Editing a nanobody against an Armatimonadota ATPase

The starting design was a 126-residue nanobody with no settled way of sitting on its target, an ATPase from Armatimonadota (possibly just one domain of it). Every structure and outcome described here was computed, and none was measured.

The target sequence: MEIKIHEIIVELDINQTQQNVWDAMLNRLPEWWPADFVGFPGKGKVKFEPVAGGRLYKETEEGGQLMWGNVVGIYPGEAIEISSIVTPAFGGPSLNFIRMALLGETGGVTKFRLSNTVMGHMSAEGEGSVTEGWQYLFGGLKTYCEAN

The starting nanobody: QVQLVESGGGLVQAGGSLRLSCAVSGRTSGTQAVGWFRQAPGKEREFVATIRWISGSTLYADSVKGRFTISRDTAKNMVFLQMNSLKIEDTALYYCAVRLFGLYLDRTKESDYQYWGQGTQVTVSS

Here is the predicted structure of the unmutated complex.
């Protein structure tokens, strides 16, 4: 089995101030991060602990839990870095490094970039699936920020 | 959340054809892919075919490649499995399943699908 490093980048323009996009990312992540994105079955909620070493996870009403990732770094007003492990049960093994970055504001529009570095096996099918997932997820951030 | 209802199963002679339908309802906005799985008596449930909801990209199990075609109608929230040149070995309970968006690297694993229908029986006779 060959292990490689892959990089996936998704960029969006968000019609909202950088300060408000930052607040949505840091303080209100569970309001826009879809519970179903974690892929763990059952009715539940996303939880986010916005500190170094903090967890991003889903907790179901039946007591099930799945950790999606851990906070690696918080760069105030600029970026949040998260590490995520994809186990074999979910298409891994792979190690994922995720940087959610704000690249500046012009005219009330914030440029957002998601960078995902994947260490592991990834087919063209897998790369397409991950890219679609990021577009869906951060399209949700855009919609959330523009409505609030 | 997501509800799935399969239809179109039945008894068919070997060499014949059958078309299965899956109606997908409820909160569908997070759907990345819809797949078909099957379970023969006494066996583990196995992957048959899958289609990405937005792109239409398909994958098939080797055992059905060239005989089965998966398709979707996004306007009607329907997924179809056209099964041609049916064999006795295709006899099984066929399930439709929805995979939501996530950090999944592969669409063929049963554990990657979050919502499942009740199944529709396909019986192939000699």
């Amino acid at each position: 089995m060959e292990i490689k490093i892959h990089e996936i980048i998704v960029e969006l323009d968000i019609n909202q101030t950088q300060q408000n996009v930052w607040d949505a990312m840091l303080n209100r992540l569970p309001e826009w991060w879809p519970a179903d994105f974690v892929g763990f079955p059952g009715k539940g909620k996303v939880k986010f602990e916005p500190v170094a070493g903090g967890r991003l996870y889903k907790e179901t009403e039946e007591g099930g839990q799945l950790m999606w990732g851990n906070v690696v770094g918080i760069y105030p007003g600029e970026a949040i870095e998260i590490s995520s492990i994809v186990t074999p049960a979910f298409g891994g093994p792979s190690l994922n490094f995720i940087r959610m970055a704000l690249l500046g504001e012009t005219g009330g529009v914030t440029k957002f970039r998601l960078s995902n570095t994947v260490m592991g096996h990834m087919s063209a099918e897998g790369e397409g699936s991950v890219t679609e997932g990021w577009q869906y997820l951060f399209g949700g951030l855009k919609t959330y920020c523009e409505a609030n | 959340q997501v509800q799935l209802v399969e239809s179109g199963g039945g008894l068919v002679q070997a060499g014949g054809s059958l078309r299965l339908s899956c109606a997908v309802s409820g909160r569908t906005s997070g759907t990345q892919a819809v797949g078909w799985f099957r379970q023969a008596p006494g066996k583990e449930r196995e992957f048959v075919a899958t289609i990405r909801w937005i792109s239409g990209s398909t994958l098939y199990a080797d055992s059905v490649k060239g005989r089965f075609t998966i398709s979707r109608d996004t306007a009607k929230n329907m997924v179809f499995l056209q099964m041609n040149s049916l064999k006795i070995e295709d006899t099984a309970l066929y399930y439709c399943a929805v995979r939501l968006f996530g950090l999944y690297l592969d669409r063929t694993k049963e554990s990657d699908y979050q919502y499942w229908g009740q199944g529709t029986q396909v019986t192939v006779s000699s």

Residues are numbered sequentially along each chain, not by an antibody scheme. Edits are always to the nanobody, and each mutant was made from and compared with the best design so far, called the reference.

The first mutant carried Q32Y in CDR1, where the glutamine had no reliable contacts. It scored below the starting design. The model still could not place the nanobody, so an aromatic ring here was not enough to anchor it.

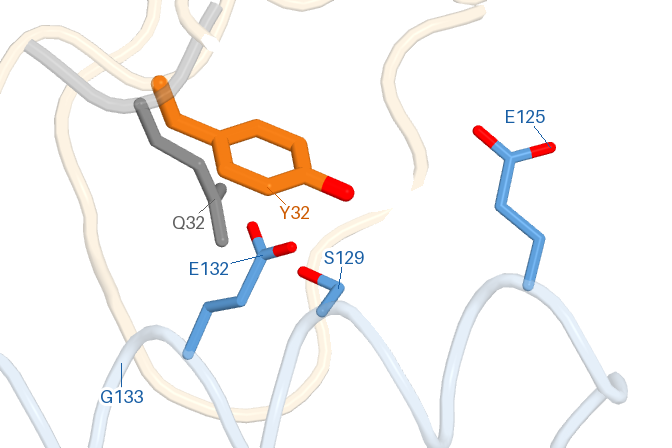
Q32Y near target Glu125, Ser129, Glu132 and Gly133, with the old side chain in gray, the new one in orange and target residues in blue. Here and below, any dashes link polar atoms that lie close in one sampled model; some don't hold up in repeat predictions, and the text doesn't count them.

R52F replaced a CDR2 arginine, also without a known partner, with phenylalanine. This mutant was less likely to bind, by the model. Its position remained uncertain, leaving no contacts to explain the loss.

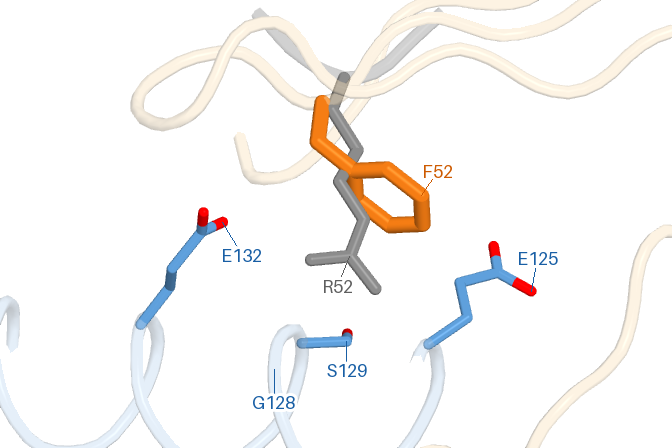
R52F with target Glu125, Gly128, Ser129 and Glu132.

Q114F changed a glutamine at the end of CDR3 that had no established contacts. The mutant scored about level with the reference and was not kept. Phe114 lay against the target's Gly39, Pro41 and Phe90, but this nonpolar contact brought no clear benefit.

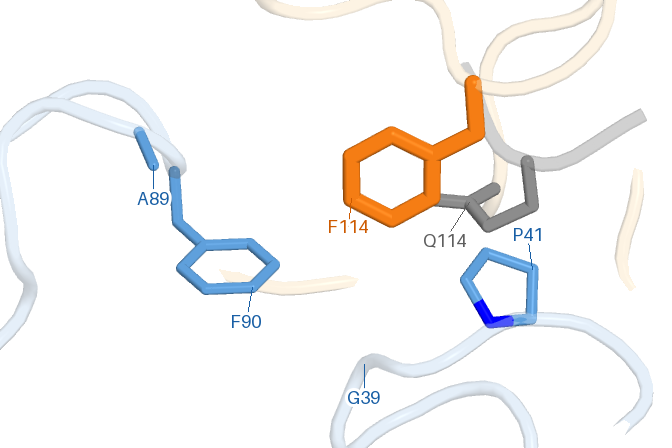
Q114F with target Gly39, Pro41, Ala89 and Phe90.

Q32E+F101L+L103K altered one CDR1 and two CDR3 residues, none with a defined place on the target. The combination scored below the reference. It added two charges and removed an aromatic ring, but with the binding pose still unresolved, no single edit could be blamed.

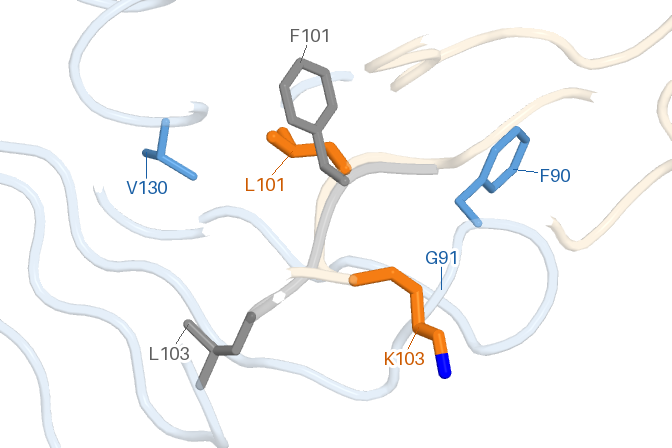
L103K and F101L with target Phe90, Gly91 and Val130, the old binder laid onto the new pose.

Q32Y+R52K+Y104F made one edit in each CDR, again at residues with no dependable contacts. By the model, this mutant was more likely to bind, and it became the reference. The nanobody now had a defined pose. Its Tyr32 lay against and hydrogen bonded to Glu132 on a target helix, while its Lys52 formed a salt bridge with the same glutamate. Phe104 nestled among the target's Val86, Gly91, Asn96, Val118, Met122 and Val130, a mostly nonpolar pocket that plausibly suits a ring without a hydroxyl. The credit belongs to the set, especially since Q32Y alone had been a loss.

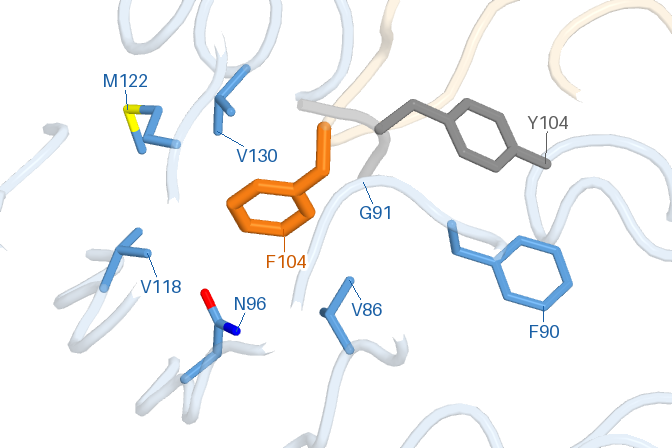
Y104F with target Val86, Phe90, Gly91, Asn96, Val118, Met122 and Val130.

Next came G30Y+L103S+R107N. In the reference, CDR1's Gly30 grazed the target's Tyr136. In CDR3, Leu103 rested on target Phe37, Val130, Gly133 and Trp134, and Arg107 formed a salt bridge with target Glu125. The mutant scored far below the reference and lost its defined pose. Giving up a hydrophobic anchor and a charge pair probably hurt, though the added bulk at position 30 may have too.

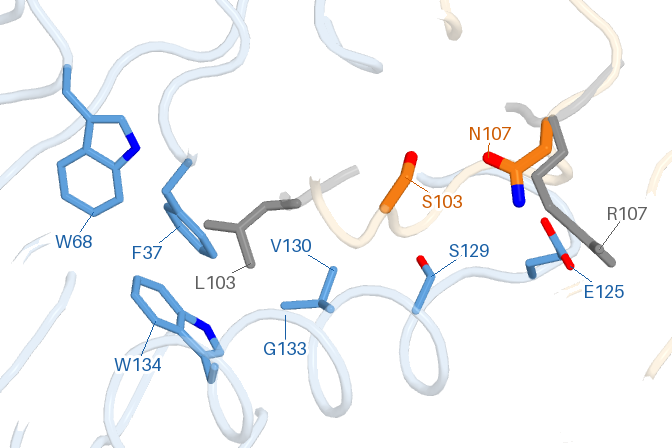
L103S and R107N laid onto the earlier design's pose, with target Phe37, Trp68, Glu125, Ser129, Val130, Gly133 and Trp134.

L100R changed a CDR3 leucine that leaned on the target's Asp36. The model rated the mutant less likely to bind. Arg100 did form a salt bridge with Asp36, and the nanobody's Phe101 gained contact with target Phe37, so the contacts do not explain the drop. One possibility is that an exposed charge pair barely repays the cost of shedding its water.

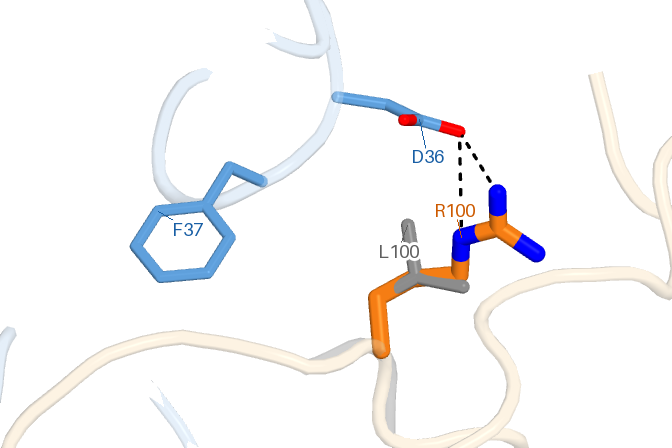
L100R with target Asp36 and Phe37.

Q114A trimmed a glutamine that only brushed the target's Gly39. The outcome was essentially unchanged, and the edit was left behind. Ala114 made no lasting contact, and the nanobody's Leu105 lost its backbone hydrogen bond to target Ser123 and its contact with Ser129. With both a larger and a smaller residue proving neutral, position 114 appeared to matter little.

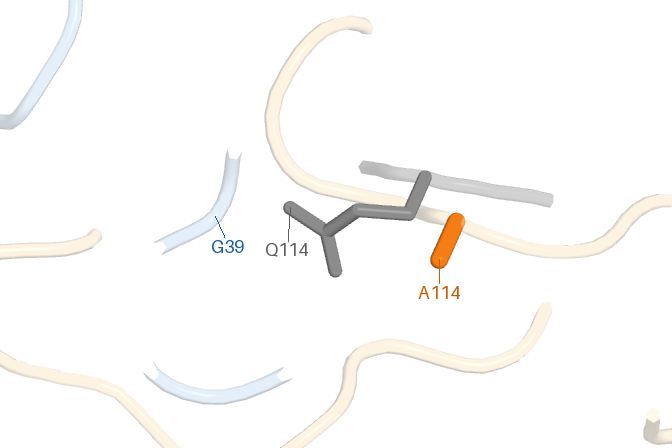
Q114A with target Gly39.

F104V put valine in place of the ring that filled the pocket around target Val86, Val118, Met122 and Val130. It scored below the reference. The model could no longer place the nanobody with confidence, perhaps because valine, though hydrophobic, is too short to fill that space.

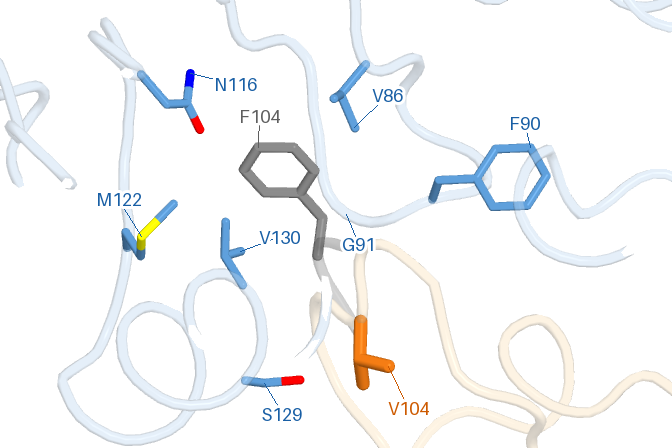
F104V with target Val86, Phe90, Gly91, Asn116, Met122, Ser129 and Val130.

F104M replaced the same pocket-filling ring with a long, flexible side chain. This mutant was also less likely to bind, by the model, and it too lacked a settled pose. Methionine is much closer to phenylalanine in size, which suggests that the pocket favors a flat, rigid shape as well as nonpolar bulk.

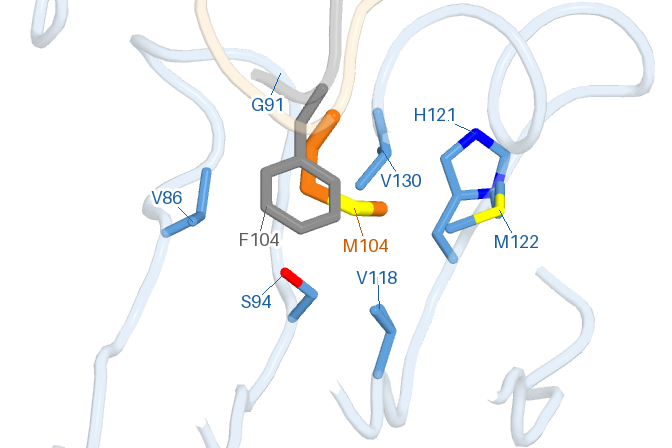
F104M with target Val86, Gly91, Ser94, Val118, His121, Met122 and Val130.

S57D added a negative charge in CDR2, at a serine with no steady contact with the target. The mutant scored above the reference and took its place. The only new feature was that Asp57 lay near the target's Glu125, a like charge that would ordinarily repel it. The contacts therefore offer no explanation for the gain.

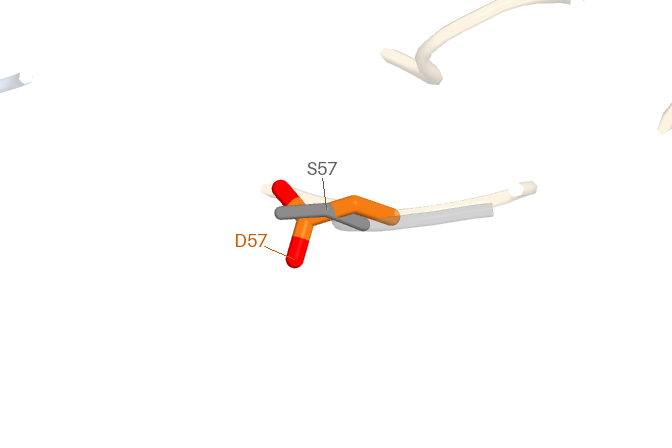
S57D, with no target residue close enough to be drawn.

Y32Q+K52R+F104Y restored three starting residues while keeping Asp57. It removed the tyrosine and lysine that held target Glu132 and the phenylalanine in the pocket. By the model, the mutant was far less likely to bind. Polar contacts were plentiful: Gln32 hydrogen bonded to the target's Glu132 and Ser129 backbone, and Arg52 formed salt bridges with both Glu125 and Glu132. But Tyr104 touched only Val86 in the pocket. The nanobody's Leu103 slipped off Val130 and Gly133 while picking up Trp68, and Leu105 lost its bond to Ser123. Extra polar links apparently could not make up for a poorly seated CDR3, although the three edits cannot be judged separately.

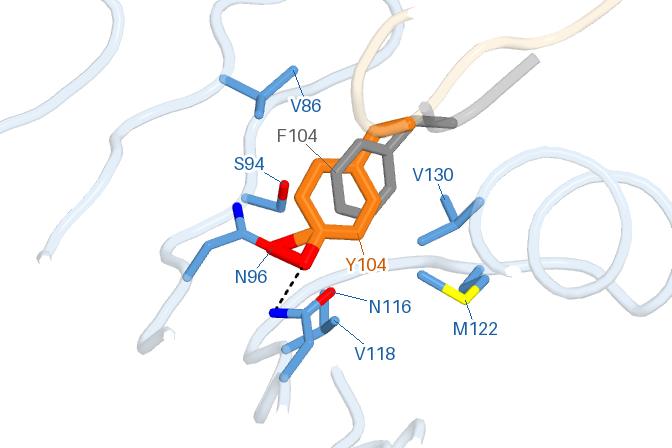
F104Y with target Val86, Ser94, Asn96, Asn116, Val118, Met122 and Val130.

G102P+L103A+F104Y rewrote the middle of CDR3. Gly102 had lightly touched target Phe37, Ser129 and Gly133, Leu103 had covered the patch by Phe37 and Trp134, and Phe104 had occupied the pocket. This mutant fell far below the reference, and no reliable pose remained. Proline restricts the backbone, alanine removes most of leucine's surface, and tyrosine brings a hydroxyl to nonpolar surroundings, so any of them could have contributed.

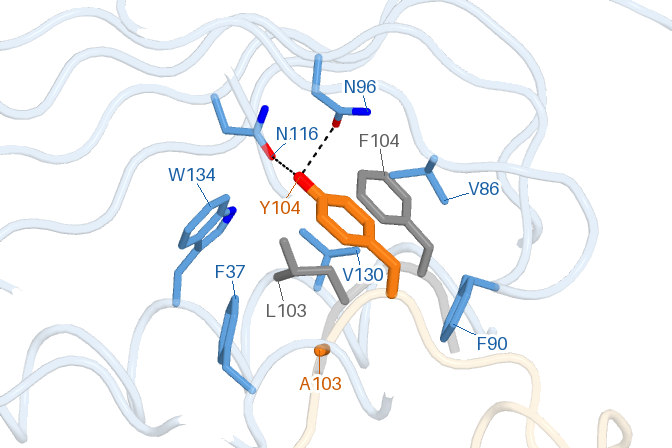
F104Y and L103A with target Phe37, Val86, Phe90, Asn96, Asn116, Val130 and Trp134.

F104M was then tried with Asp57 present, once more replacing the ring in the pocket. It scored below the reference. This time the pose held, and the nanobody's Lys52 gained close contact with target Glu132. Met104 reached Val86, Val118, Met122 and Val130 but missed Gly91 and Asn96, consistent with a flexible chain filling the pocket less completely than a ring.

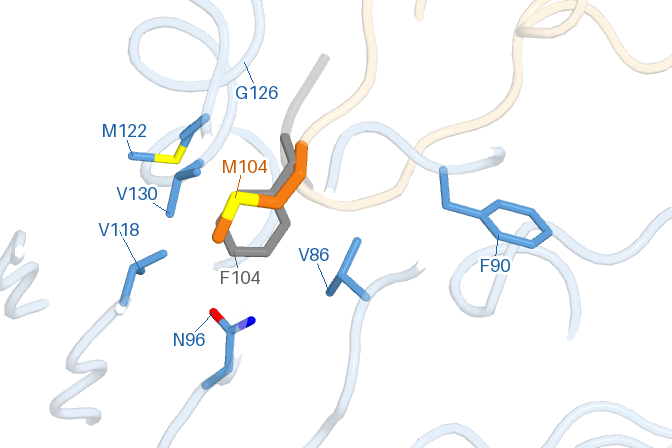
F104M with target Val86, Phe90, Asn96, Val118, Met122, Gly126 and Val130.

G30V gave a branched side chain to the CDR1 glycine that skimmed target Tyr136. The model judged the mutant less likely to bind. Val30 made only the same faint contact, so it may have cost the loop some of glycine's backbone freedom for nothing in return.

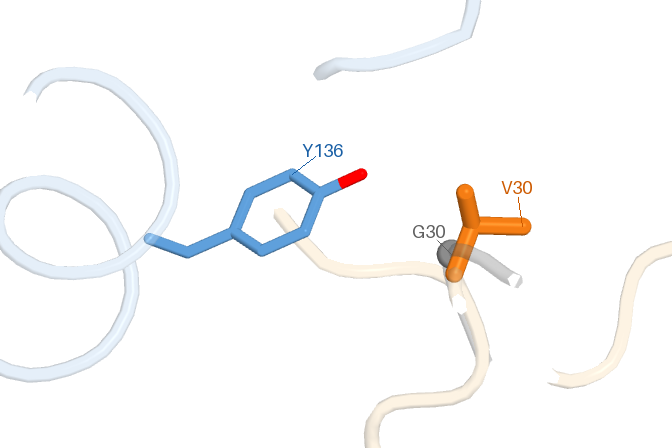
G30V with target Tyr136.

L105V shortened a CDR3 leucine that lay against target Ser129 and hydrogen bonded through its backbone to Ser123 and Ser129. This mutant was more likely to bind, by the model, and became the new reference. Val105 kept the Ser123 bond and the contact with Ser129, but lost the hydrogen bond to the latter. No added contact accounts for the gain, though a compact side chain that branches near the backbone may steady the loop.

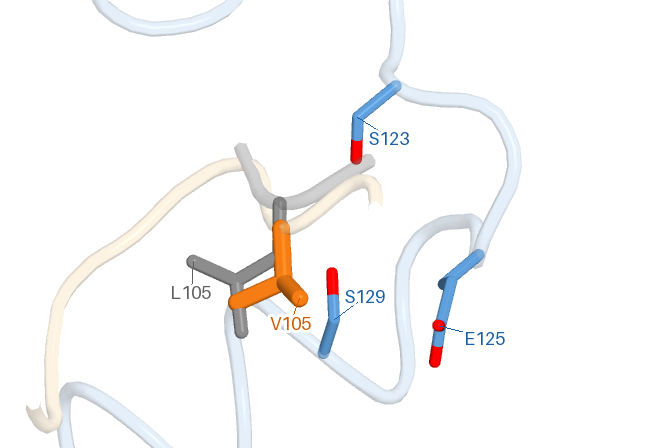
L105V with target Ser123, Glu125 and Ser129.

G30L placed a leucine at the glycine on the fringe of target Tyr136. The mutant scored far below the reference. Leu30 lay against the target's Asp36 instead, putting a greasy side chain beside a charge. Together with the valine result, this suggests that the position needs glycine's small size or flexibility.

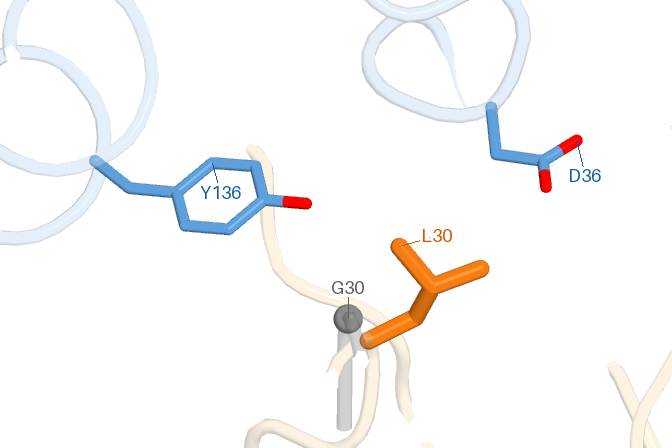
G30L with target Asp36 and Tyr136.

The best design overall carried Q32Y+R52K+S57D+Y104F+L105V. By the model it was far more likely to bind than the starting nanobody, although its predicted interface was only moderately confident.

Its sequence: QVQLVESGGGLVQAGGSLRLSCAVSGRTSGTYAVGWFRQAPGKEREFVATIKWISGDTLYADSVKGRFTISRDTAKNMVFLQMNSLKIEDTALYYCAVRLFGLFVDRTKESDYQYWGQGTQVTVSS

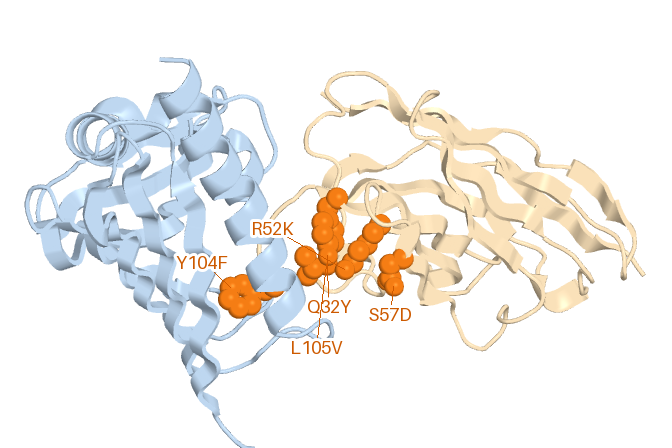
The whole final complex, with the target in pale blue, the nanobody in pale orange and side chains that differ from the start as orange spheres.

For this target, the predictions favor a CDR3 that presents two neighboring hydrophobic side chains. Phenylalanine at position 104 fits the pocket formed by target Val86, Gly91, Val118, Met122 and Val130, while leucine at 103 covers Phe37, Val130, Gly133 and Trp134. Beside them, the nanobody's Leu100 meets Asp36, Phe101 meets Tyr136, and a compact Val105 rests on Ser129 with its backbone bonded to Ser123. Around this core, the modelled interface pairs the target's glutamates with hydrogen bond donors and positive charges: Tyr32 and Lys52 for Glu132, and Arg107 for Glu125. Aspartate is favored at 57 for reasons that remain unclear, and position 114 seems tolerant.

The predictions argue against valine or methionine at 104, valine or leucine in place of Gly30, and arginine at 100. Tyrosine at 104 and small or charged residues at 103 also look risky, though those substitutions were only tried in combination with other edits. Above all, the predictions favor keeping the two hydrophobic anchors seated over collecting more salt bridges.